# Antibody Fv design against a halobacterial nucleotidyltransferase domain

The target was a nucleotidyltransferase domain-containing protein from Halobacteria, possibly just one domain of it. Its site comprised largely acidic strands and loops beside a short stretch of helix. All structures and binding outcomes here were computed by a predictive model, not measured.

Target sequence: MRLSETNLRRLRDLCLEHYREEESNIRSIILYGGAAKNFVGDEHEPGDFDLNVFFSDQASISSTHGRPEIIGEYDDLEVEVMRNRVPDGMSVRQYVEAQDSKRWRRIREEPIVCIYPGIKRETWE

Starting Fv (VH and VL): VH: QVQLVQSGAEVKKPGASVKLSCKASGYRLKRVYIHWVRQAPGQSLEWLGWILLKNGNTQYSQKFQDRVTITRDTSARTSYMELSSLRSGDTAVYFCARTEYVGAYVILGYWGKGTLVTVSS VL: DIQMTQSPDSLAVSLGERATINCKSSQSLLDSNKGRNALAWYQQKPGQPPKVLIYWASRRLSGVPDRFSASGSGTDFTLTISSLQAADVAVYYCHQSLNGRFTFGQGTKVEIK

Here is the predicted structure of the unmutated complex.
Amino acid sequence: MRLSETNLRRLRDLCLEHYREEESNIRSIILYGGAAKNFVGDEHEPGDFDLNVFFSDQASISSTHGRPEIIGEYDDLEVEVMRNRVPDGMSVRQYVEAQDSKRWRRIREEPIVCIYPGIKRETWE
Amino acid sequence: QVQLVQSGAEVKKPGASVKLSCKASGYRLKRVYIHWVRQAPGQSLEWLGWILLKNGNTQYSQKFQDRVTITRDTSARTSYMELSSLRSGDTAVYFCARTEYVGAYVILGYWGKGTLVTVSS
Amino acid sequence: DIQMTQSPDSLAVSLGERATINCKSSQSLLDSNKGRNALAWYQQKPGQPPKVLIYWASRRLSGVPDRFSASGSGTDFTLTISSLQAADVAVYYCHQSLNGRFTFGQGTKVEIK
């Protein structure tokens, strides 16, 4: 199965509904992992839907420091979120480049797709 | 589509044990919990426990922990529930249910049709 | 285990009238990490397994009619059916899921008066 823009809009909407109390503080929602690879050309089916959600510093939520949170299901796969609170004055790209964990190094080297505020390949916001 | 297929009805005498099965299919999720819940005729739902199919970890209701054992066969995507030292009060329909994630909340979203266990003296 | 007590045990309400079901837990259901209460409401019709109506104490599951609403926090929770319909005749259960341990209330049977 190949993911479409309609599928990405559904994932975006699920994520926005989950965080509706903080929607004005969401800077971007980024699809990564197998689903992002599938959308950009790889025929491999994803095992889940992996999202990074980037919030402004004004959000009342904390960044994820452990396992992703499962926020729901889409197409019988888990939708997993890593929350990221971006300091004021920093772009999402700058924030991502400043992360030095093994997980972030891998994410930066693989395809990503911004799905909020708009669908764009290979951009963080 | 998710399906939970349960084993057939059982008739047991007091003091015996019963082992029920629940085969889960139609899902691709990595972390699937199977819950066991019973309901005596005309009575409330009672949670018995859950098992995580991936690794076999269990949690049991305090009321039933001394008599219930929940196991799994990962290759068959099947959970088993054994209730020992049966008494007439254990006559009930025994359901298995699978978790569903909604808004970072875990609900029992998929249910089997239930297995009637009758304990008669 | 956390005890869940519903009131009333049964309720007869005229069509179009309001039905109110209360649920009380023996301890707070607040999930401090998420700031939300780990309480759900289930509906069970005869011969059927239960289905969820409400999660996180007040959020309706997709497809659940607007006449169902719920509120509460800590230990006291309420399910309201604003205008009872024939299809709403069922047993309603509150259900807690705090800390990986689960408890149903004893149920409230709702009937047409």
């Amino acid at each position: 199965m190949r993911l479409s823009e309609t599928n990405l809009r559904r994932l975006r909407d699920l994520c926005l509904e989950h965080y509706r109390e903080e929607e004005s503080n969401i800077r971007s929602i980024i699809l990564y992992g197998g689903a992002a690879k599938n959308f950009v050309g790889d025929e491999h089916e994803p095992g889940d839907f992996d999202l990074n959600v980037f919030f402004s510093d004004q959000a009342s939520i904390s960044s994820t420091h452990g396992r992703p949170e499962i926020i729901g299901e889409y197409d019988d796969l888990e939708v997993e979120v890593m929350r990221n609170r971006v300091p004021d004055g920093m772009s999402v790209r700058q924030y991502v480049e400043a992360q030095d964990s093994k997980r972030w190094r891998r994410i930066r080297e693989e395809p990503i797709v911004c799905i909020y505020p708009g669908i764009k390949r290979e951009t963080w916001e | 589509q998710v399906q939970l297929v349960q084993s057939g009805a059982e008739v047991k005498k007091p003091g015996a044990s019963v082992k029920l099965s629940c085969k889960a299919s139609g899902y691709r999720l990595k972390r699937v919990y199977i819950h066991w819940v019973r309901q005596a005729p005309g009575q409330s739902l009672e949670w018995l426990g859950w098992i995580l199919l991936k690794n076999g970890n269990t949690q049991y209701s305090q009321k039933f922990q001394d008599r219930v054992t929940i196991t799994r066969d990962t290759s068959a995507r099947t959970s088993y529930m054994e209730l020992s030292s049966l008494r007439s009060g254990d006559t009930a329909v025994y359901f298995c249910a699978r978790t569903e994630y909604v808004g970072a909340y875990v609900i029992l979203g998929y249910w089997g049709k239930g297995t009637l266990v009758t304990v008669s003296s | 285990d956390i005890q869940m007590t519903q009131s009333p045990d049964s309720l007869a309400v005229s069509l179009g009238e309001r039905a109110t079901i209360n649920c009380k837990s023996s301890q707070s259901l607040l999930d401090s990490n998420k700031g939300r209460n780990a309480l759900a409401w289930y509906q069970q019709k005869p011969g059927q397994p239960p289905k969820v109506l409400i999660y996180w104490a007040s959020r309706r599951l997709s497809g659940v009619p607007d006449r169902f609403s719920a509120s509460g926090s800590g230990t006291d929770f309420t399910l309201t059916i604003s205008s009872l319909q024939a299809a709403d005749v069922a047993v309603y259960y509150c259900h807690q899921s705090l800390n990986g341990r689960f408890t149903f209330g004893q149920g409230t049977k709702v009937e047409i008066k």

Numbering runs sequentially along each chain rather than by an antibody scheme. H: and L: mark the binder's heavy and light chains, and unprefixed residues belong to the target.

In the starting design, which was the first baseline, CDR-H1 formed salt bridges from H:Arg28 to Glu45 and Asp75 and from H:Lys30 to Asp48. CDR-H3 ran along the strand from Glu69 to Glu73, with H:Arg98 pairing with Glu73. L:Arg36 and L:Arg59 both paired with Glu21.

## H:K30R and H:Y101F

The variant carrying H:K30R and H:Y101F was predicted to bind more weakly than the baseline. H:Lys30 had paired with Asp48, while H:Tyr101 in CDR-H3 had rested against Ile70, Gly72 and Glu73. Although arginine kept the charge and phenylalanine the ring, the variant could not be placed reliably on the target, leaving the cause unclear.

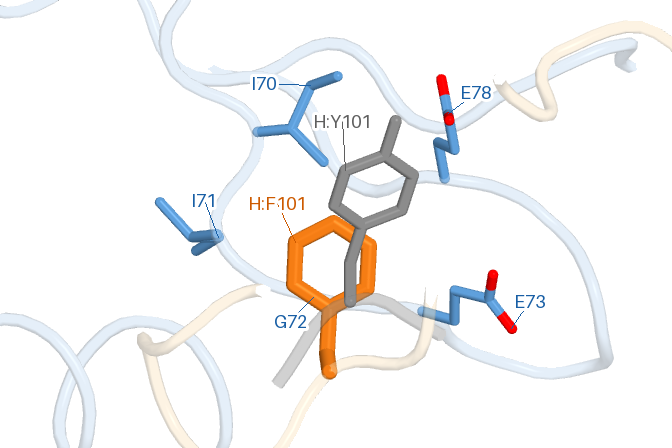
H:Y101F is shown near Ile70, Gly72, Glu73 and Glu78, with the old side chain gray, the new one orange and target residues blue. The close-ups each come from a single predicted structure, whose polar contacts are dashed; the text goes by what most predictions agree on, which may be fewer bonds.

## H:R31H and H:G103S

Together, H:R31H and H:G103S were predicted to stabilize the complex greatly. In CDR-H1, H:Arg31 had sat near the like charge of Arg67, whereas histidine lay against Glu78 and hydrogen-bonded to it through side chain and backbone. In CDR-H3, serine kept glycine's backbone bond with Ile71 and added packing and hydrogen bonds with His18. Relieved repulsion and new polar contacts could both have contributed. This variant became the baseline.

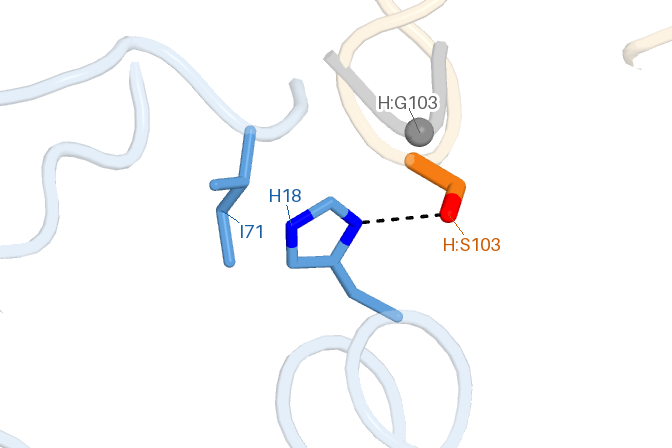
H:G103S is shown with His18 and Ile71.

## H:H31N and H:Y101L

Combining H:H31N with H:Y101L was computed to be strongly unfavorable, and no dependable binding arrangement emerged. Asparagine can form hydrogen bonds but lacks the ring H:His31 had set against Glu78, and leucine removed the aromatic surface beside Ile70 and Gly72. Either loss may have mattered.

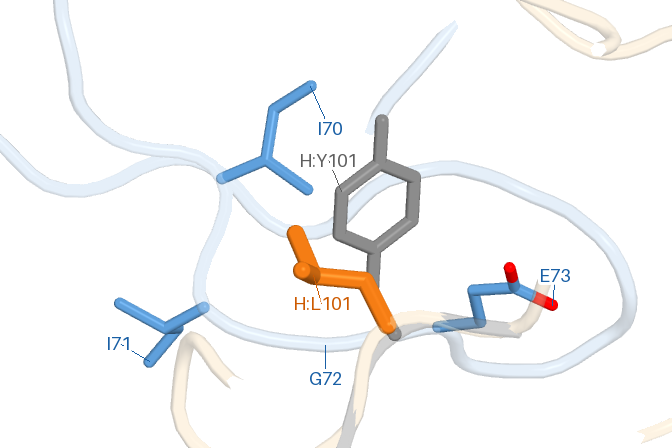
H:Y101L is shown near Ile70, Ile71, Gly72 and Glu73, with the variant laid onto the earlier design's pose.

## H:L29Y and H:A104S

With H:L29Y and H:A104S, the Fv was predicted to bind far more weakly. H:Leu29 in CDR-H1 had nestled among Glu73, Asp76, Leu77 and Glu78, and H:Ala104 in CDR-H3 had touched Glu69 and bonded to the Ile71 backbone. Both replacements were larger and more polar, which may have disturbed a close fit, but the variant's placement was too uncertain to tell.

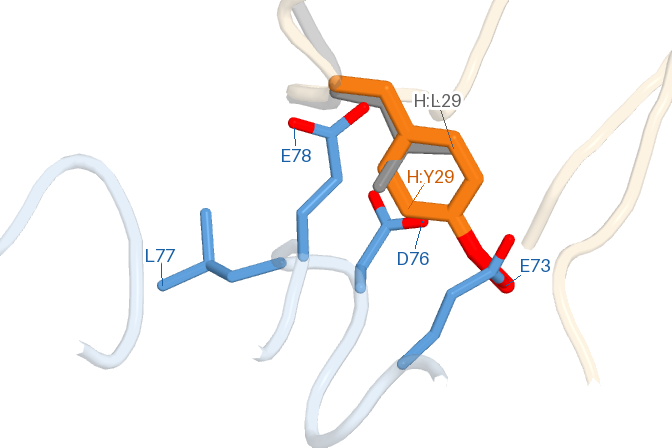
H:L29Y is shown with Glu73, Asp76, Leu77 and Glu78.

## H:L29I and H:S103R

The pair H:L29I and H:S103R was predicted to destabilize the complex severely, leaving no trustworthy arrangement to inspect. Isoleucine branches closer to the backbone than leucine, which might have altered the fit against Leu77. Arginine put a long, charged side chain where a small hydroxyl had met His18, possibly crowding it.

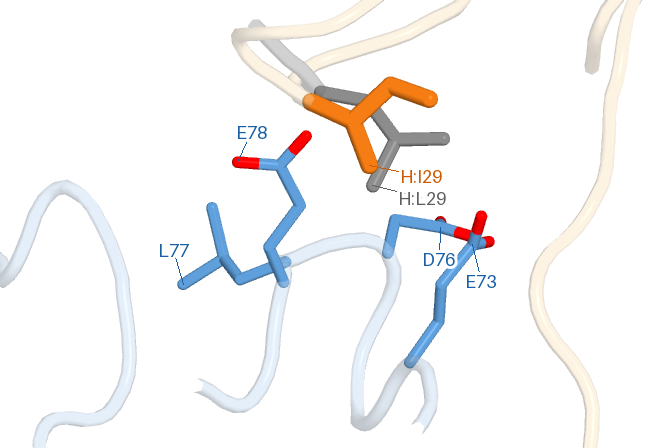
H:L29I is shown with Glu73, Asp76, Leu77 and Glu78.

## H:E100Q and L:K34Q

Introducing H:E100Q and L:K34Q was computed to be favorable. Position H:100 in CDR-H3 only grazed Glu73 before and after, but glutamine removed a negative charge near an acidic surface. In CDR-L1, L:Gln34 replaced lysine's salt bridge to Glu69 with a hydrogen bond, and elsewhere H:His31 gained packing against Ile70. Reduced repulsion was a plausible, unisolated cause. Both mutations were carried forward.

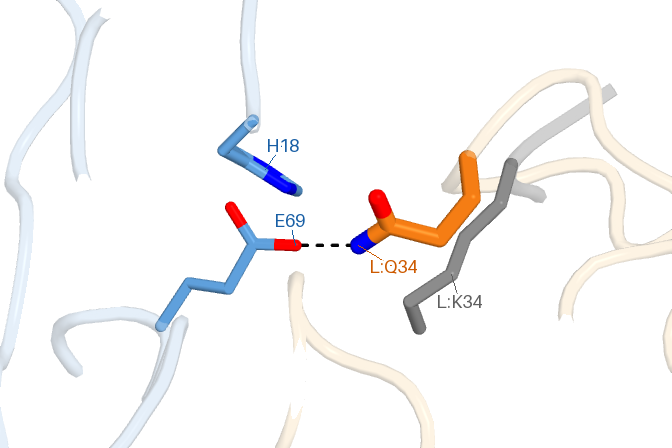
L:K34Q is shown with His18 and Glu69.

## H:R28K and H:A104P

Much weaker binding was predicted for H:R28K with H:A104P, and the variant found no convincing position on the target. H:Arg28 had paired with Asp75 and lain against Asp76 and Leu77; lysine kept the charge but lost the broad guanidinium group. Proline constrains the backbone and lacks an amide hydrogen, so it may have disrupted the pairing of H:104 with Ile71.

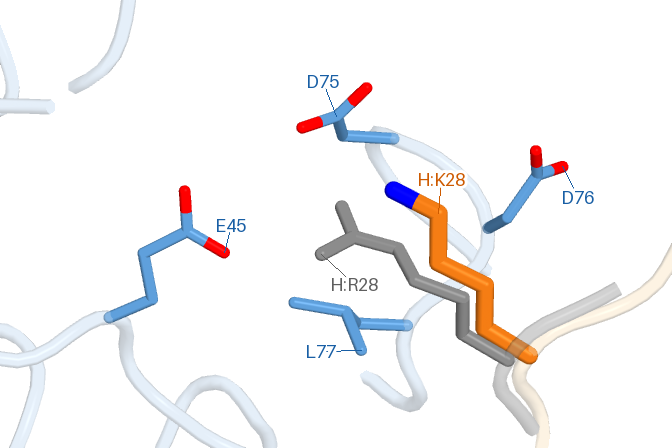
H:R28K is shown with Glu45, Asp75, Asp76 and Leu77.

## H:A104Y and H:Y110L

H:A104Y and H:Y110L, both in CDR-H3, were computed to be highly unfavorable together. H:Tyr110 had only brushed Glu73, though it might have supported the loop. H:Ala104 had sat directly against the target strand, where a bulky ring may not fit. The resulting complex was too uncertain to confirm either idea.

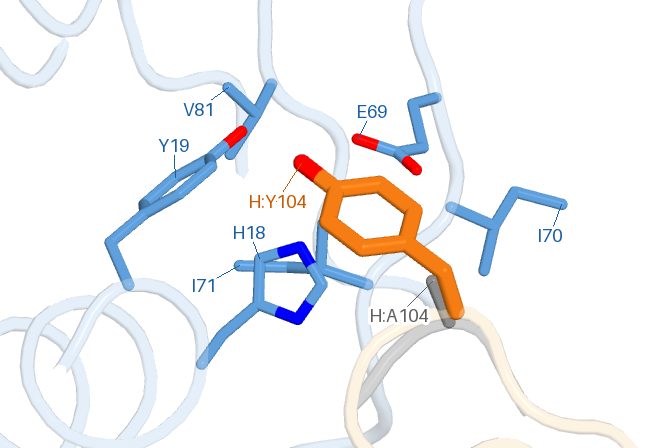
H:A104Y is shown near His18, Glu69, Ile70 and Ile71, with the variant laid onto the earlier design's pose.

## H:L29F and H:Y101L

The H:L29F and H:Y101L variant was predicted to bind more weakly. Phenylalanine kept most of leucine's contacts but no longer packed against Asp76, while H:Leu101 kept tyrosine's contacts and also touched Ile71. H:Arg28 lost its packing with Asp76, H:Lys30 its backbone bond to Glu78, and H:His31 its contact with Ile70. This apparent loosening of CDR-H1 may have outweighed new salt bridges from H:Arg98 to Asp76 and from L:Arg59 to Glu17.

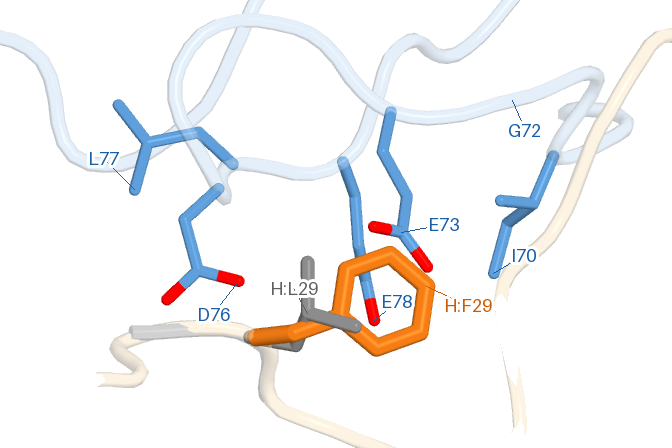
H:L29F is shown with Glu73, Asp76, Leu77 and Glu78.

## H:L29A, H:H31R, H:N57D and H:S103R

Applied together, H:L29A, H:H31R, H:N57D and H:S103R were predicted to destabilize the complex greatly, and no reliable placement remained. Alanine cut away most of the side chain that had met Leu77, and the arginines replaced the hydrogen-bonding partners of Glu78 and His18. H:Asn57 in CDR-H2 had made no stable contact. No single mutation could be blamed.

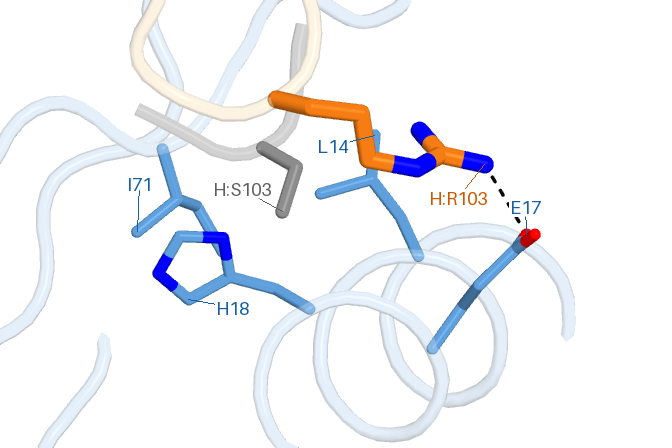
H:S103R is shown with Leu14, Glu17, His18 and Ile71.

## H:K54R, H:V106K and L:L30Y

The variant with H:K54R, H:V106K and L:L30Y was predicted to bind more tightly and became the baseline. These positions, in CDR-H2, CDR-H3 and CDR-L1 respectively, made no lasting target contact before or after, and H:Leu29 lost its packing against Asp76. The contacts did not explain the gain, though the added positive charge may have suited the acidic site from a distance.

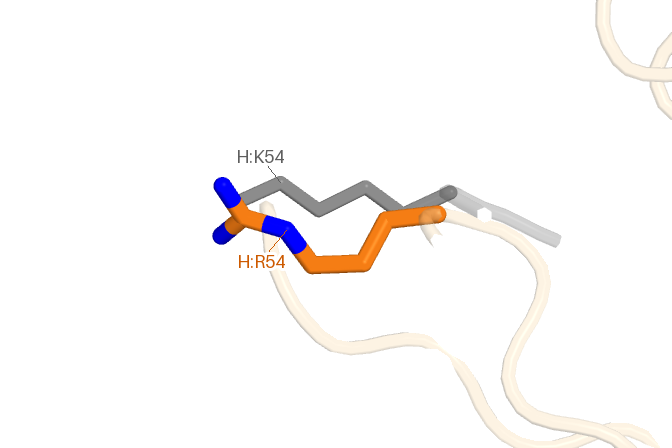
H:K54R is shown with no target residue close enough to be drawn.

## H:N57E, H:T99I, H:I107L and L:S97A

Adding H:N57E, H:T99I, H:I107L and L:S97A was computed to be favorable, and all were retained. Position H:99 in CDR-H3 skimmed Glu73 as either residue, the others had no persistent target contact, and L:Arg59 stopped packing against Arg20. Direct contacts offered no clear explanation; better internal support of the loops was one possibility.

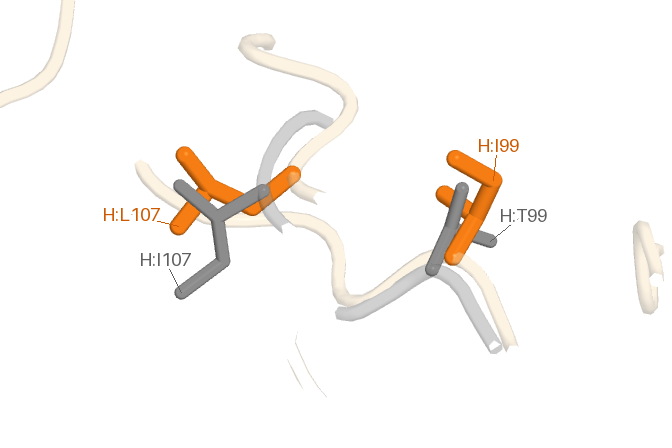
H:T99I and H:I107L are shown with no target residue close enough to be drawn.

## H:Y101K and L:R36Y

H:Y101K with L:R36Y was predicted to make the Fv bind far more weakly. Lysine gained a salt bridge to Glu78 but gave up packing against Ile70 and Glu73. In CDR-L1, tyrosine hydrogen-bonded to Glu21 and lay against it, but lost arginine's salt bridge there and its bonds to His18. H:Ser103 also lost its side-chain bond to His18, and H:Lys30 its backbone bond to Glu78. The new charge pair apparently could not offset these losses.

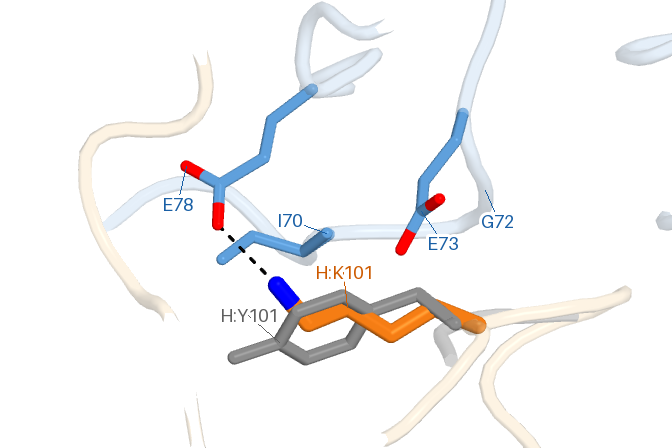
H:Y101K is shown with Ile70, Gly72, Glu73 and Glu78.

## H:I99V, H:Y101H, H:S103L and L:R36Y

The combination of H:I99V, H:Y101H, H:S103L and L:R36Y was predicted to destabilize the complex substantially. H:Val99 remained peripheral, and H:His101 preserved tyrosine's contacts. H:Leu103 kept its backbone bonds and packed against Glu17 and His18, but had no hydroxyl to offer His18. L:Tyr36 scarcely reached His18 or Glu21, and L:Arg59 lost its salt bridge to Glu21. The damage therefore appeared to center on this polar patch.

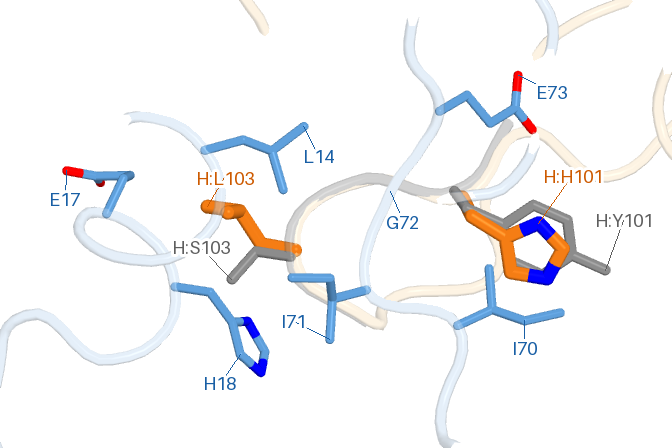
H:Y101H and H:S103L are shown with Glu17, His18, Ile70, Ile71, Gly72 and Glu73.

## The resulting design

The best design overall carried H:R31H, H:K54R, H:N57E, H:T99I, H:E100Q, H:G103S, H:V106K, H:I107L, L:L30Y, L:K34Q and L:S97A. It was predicted to bind far more tightly than the starting Fv, with a confidently modelled interface.

Final Fv: VH: QVQLVQSGAEVKKPGASVKLSCKASGYRLKHVYIHWVRQAPGQSLEWLGWILLRNGETQYSQKFQDRVTITRDTSARTSYMELSSLRSGDTAVYFCARIQYVSAYKLLGYWGKGTLVTVSS VL: DIQMTQSPDSLAVSLGERATINCKSSQSLYDSNQGRNALAWYQQKPGQPPKVLIYWASRRLSGVPDRFSASGSGTDFTLTISSLQAADVAVYYCHQALNGRFTFGQGTKVEIK

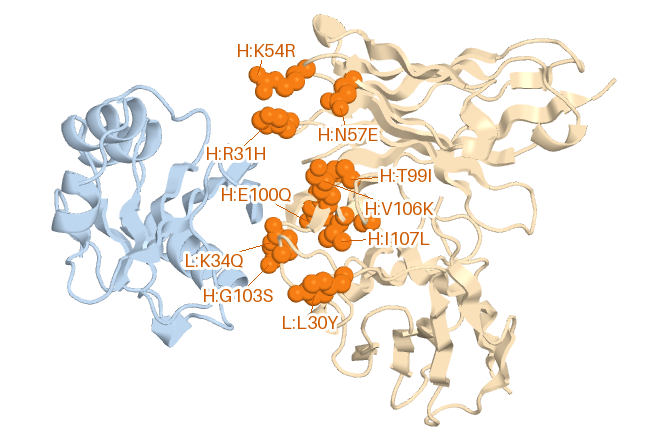
The whole final complex is shown with the target pale blue, the binder pale orange and side chains that differ from the start as orange spheres.

## What the target wants from a binder

The predictions favored positive side chains facing the acidic groups: H:Arg28 at Glu45 and Asp75, H:Lys30 at Asp48, H:Arg98 at Glu73, and L:Arg36 and L:Arg59 at Glu21. Neutral glutamine suited H:100 and L:34. Close packing came from H:Leu29 against Leu77, H:His31 against Ile70 and Glu78, and H:Tyr101 along the strand. Small residues were favored at H:103 and H:104, where the backbone paired with Ile71 and the serine hydroxyl reached His18.

The predictions argued against bulk at H:103 or H:104, tyrosine at L:36, and even conservative replacements at H:28, H:29, H:30 or H:101. Extra positive charge accompanied a predicted gain outside the contact surface, but not within it. Because every variant combined mutations, these preferences remain inferences rather than isolated effects.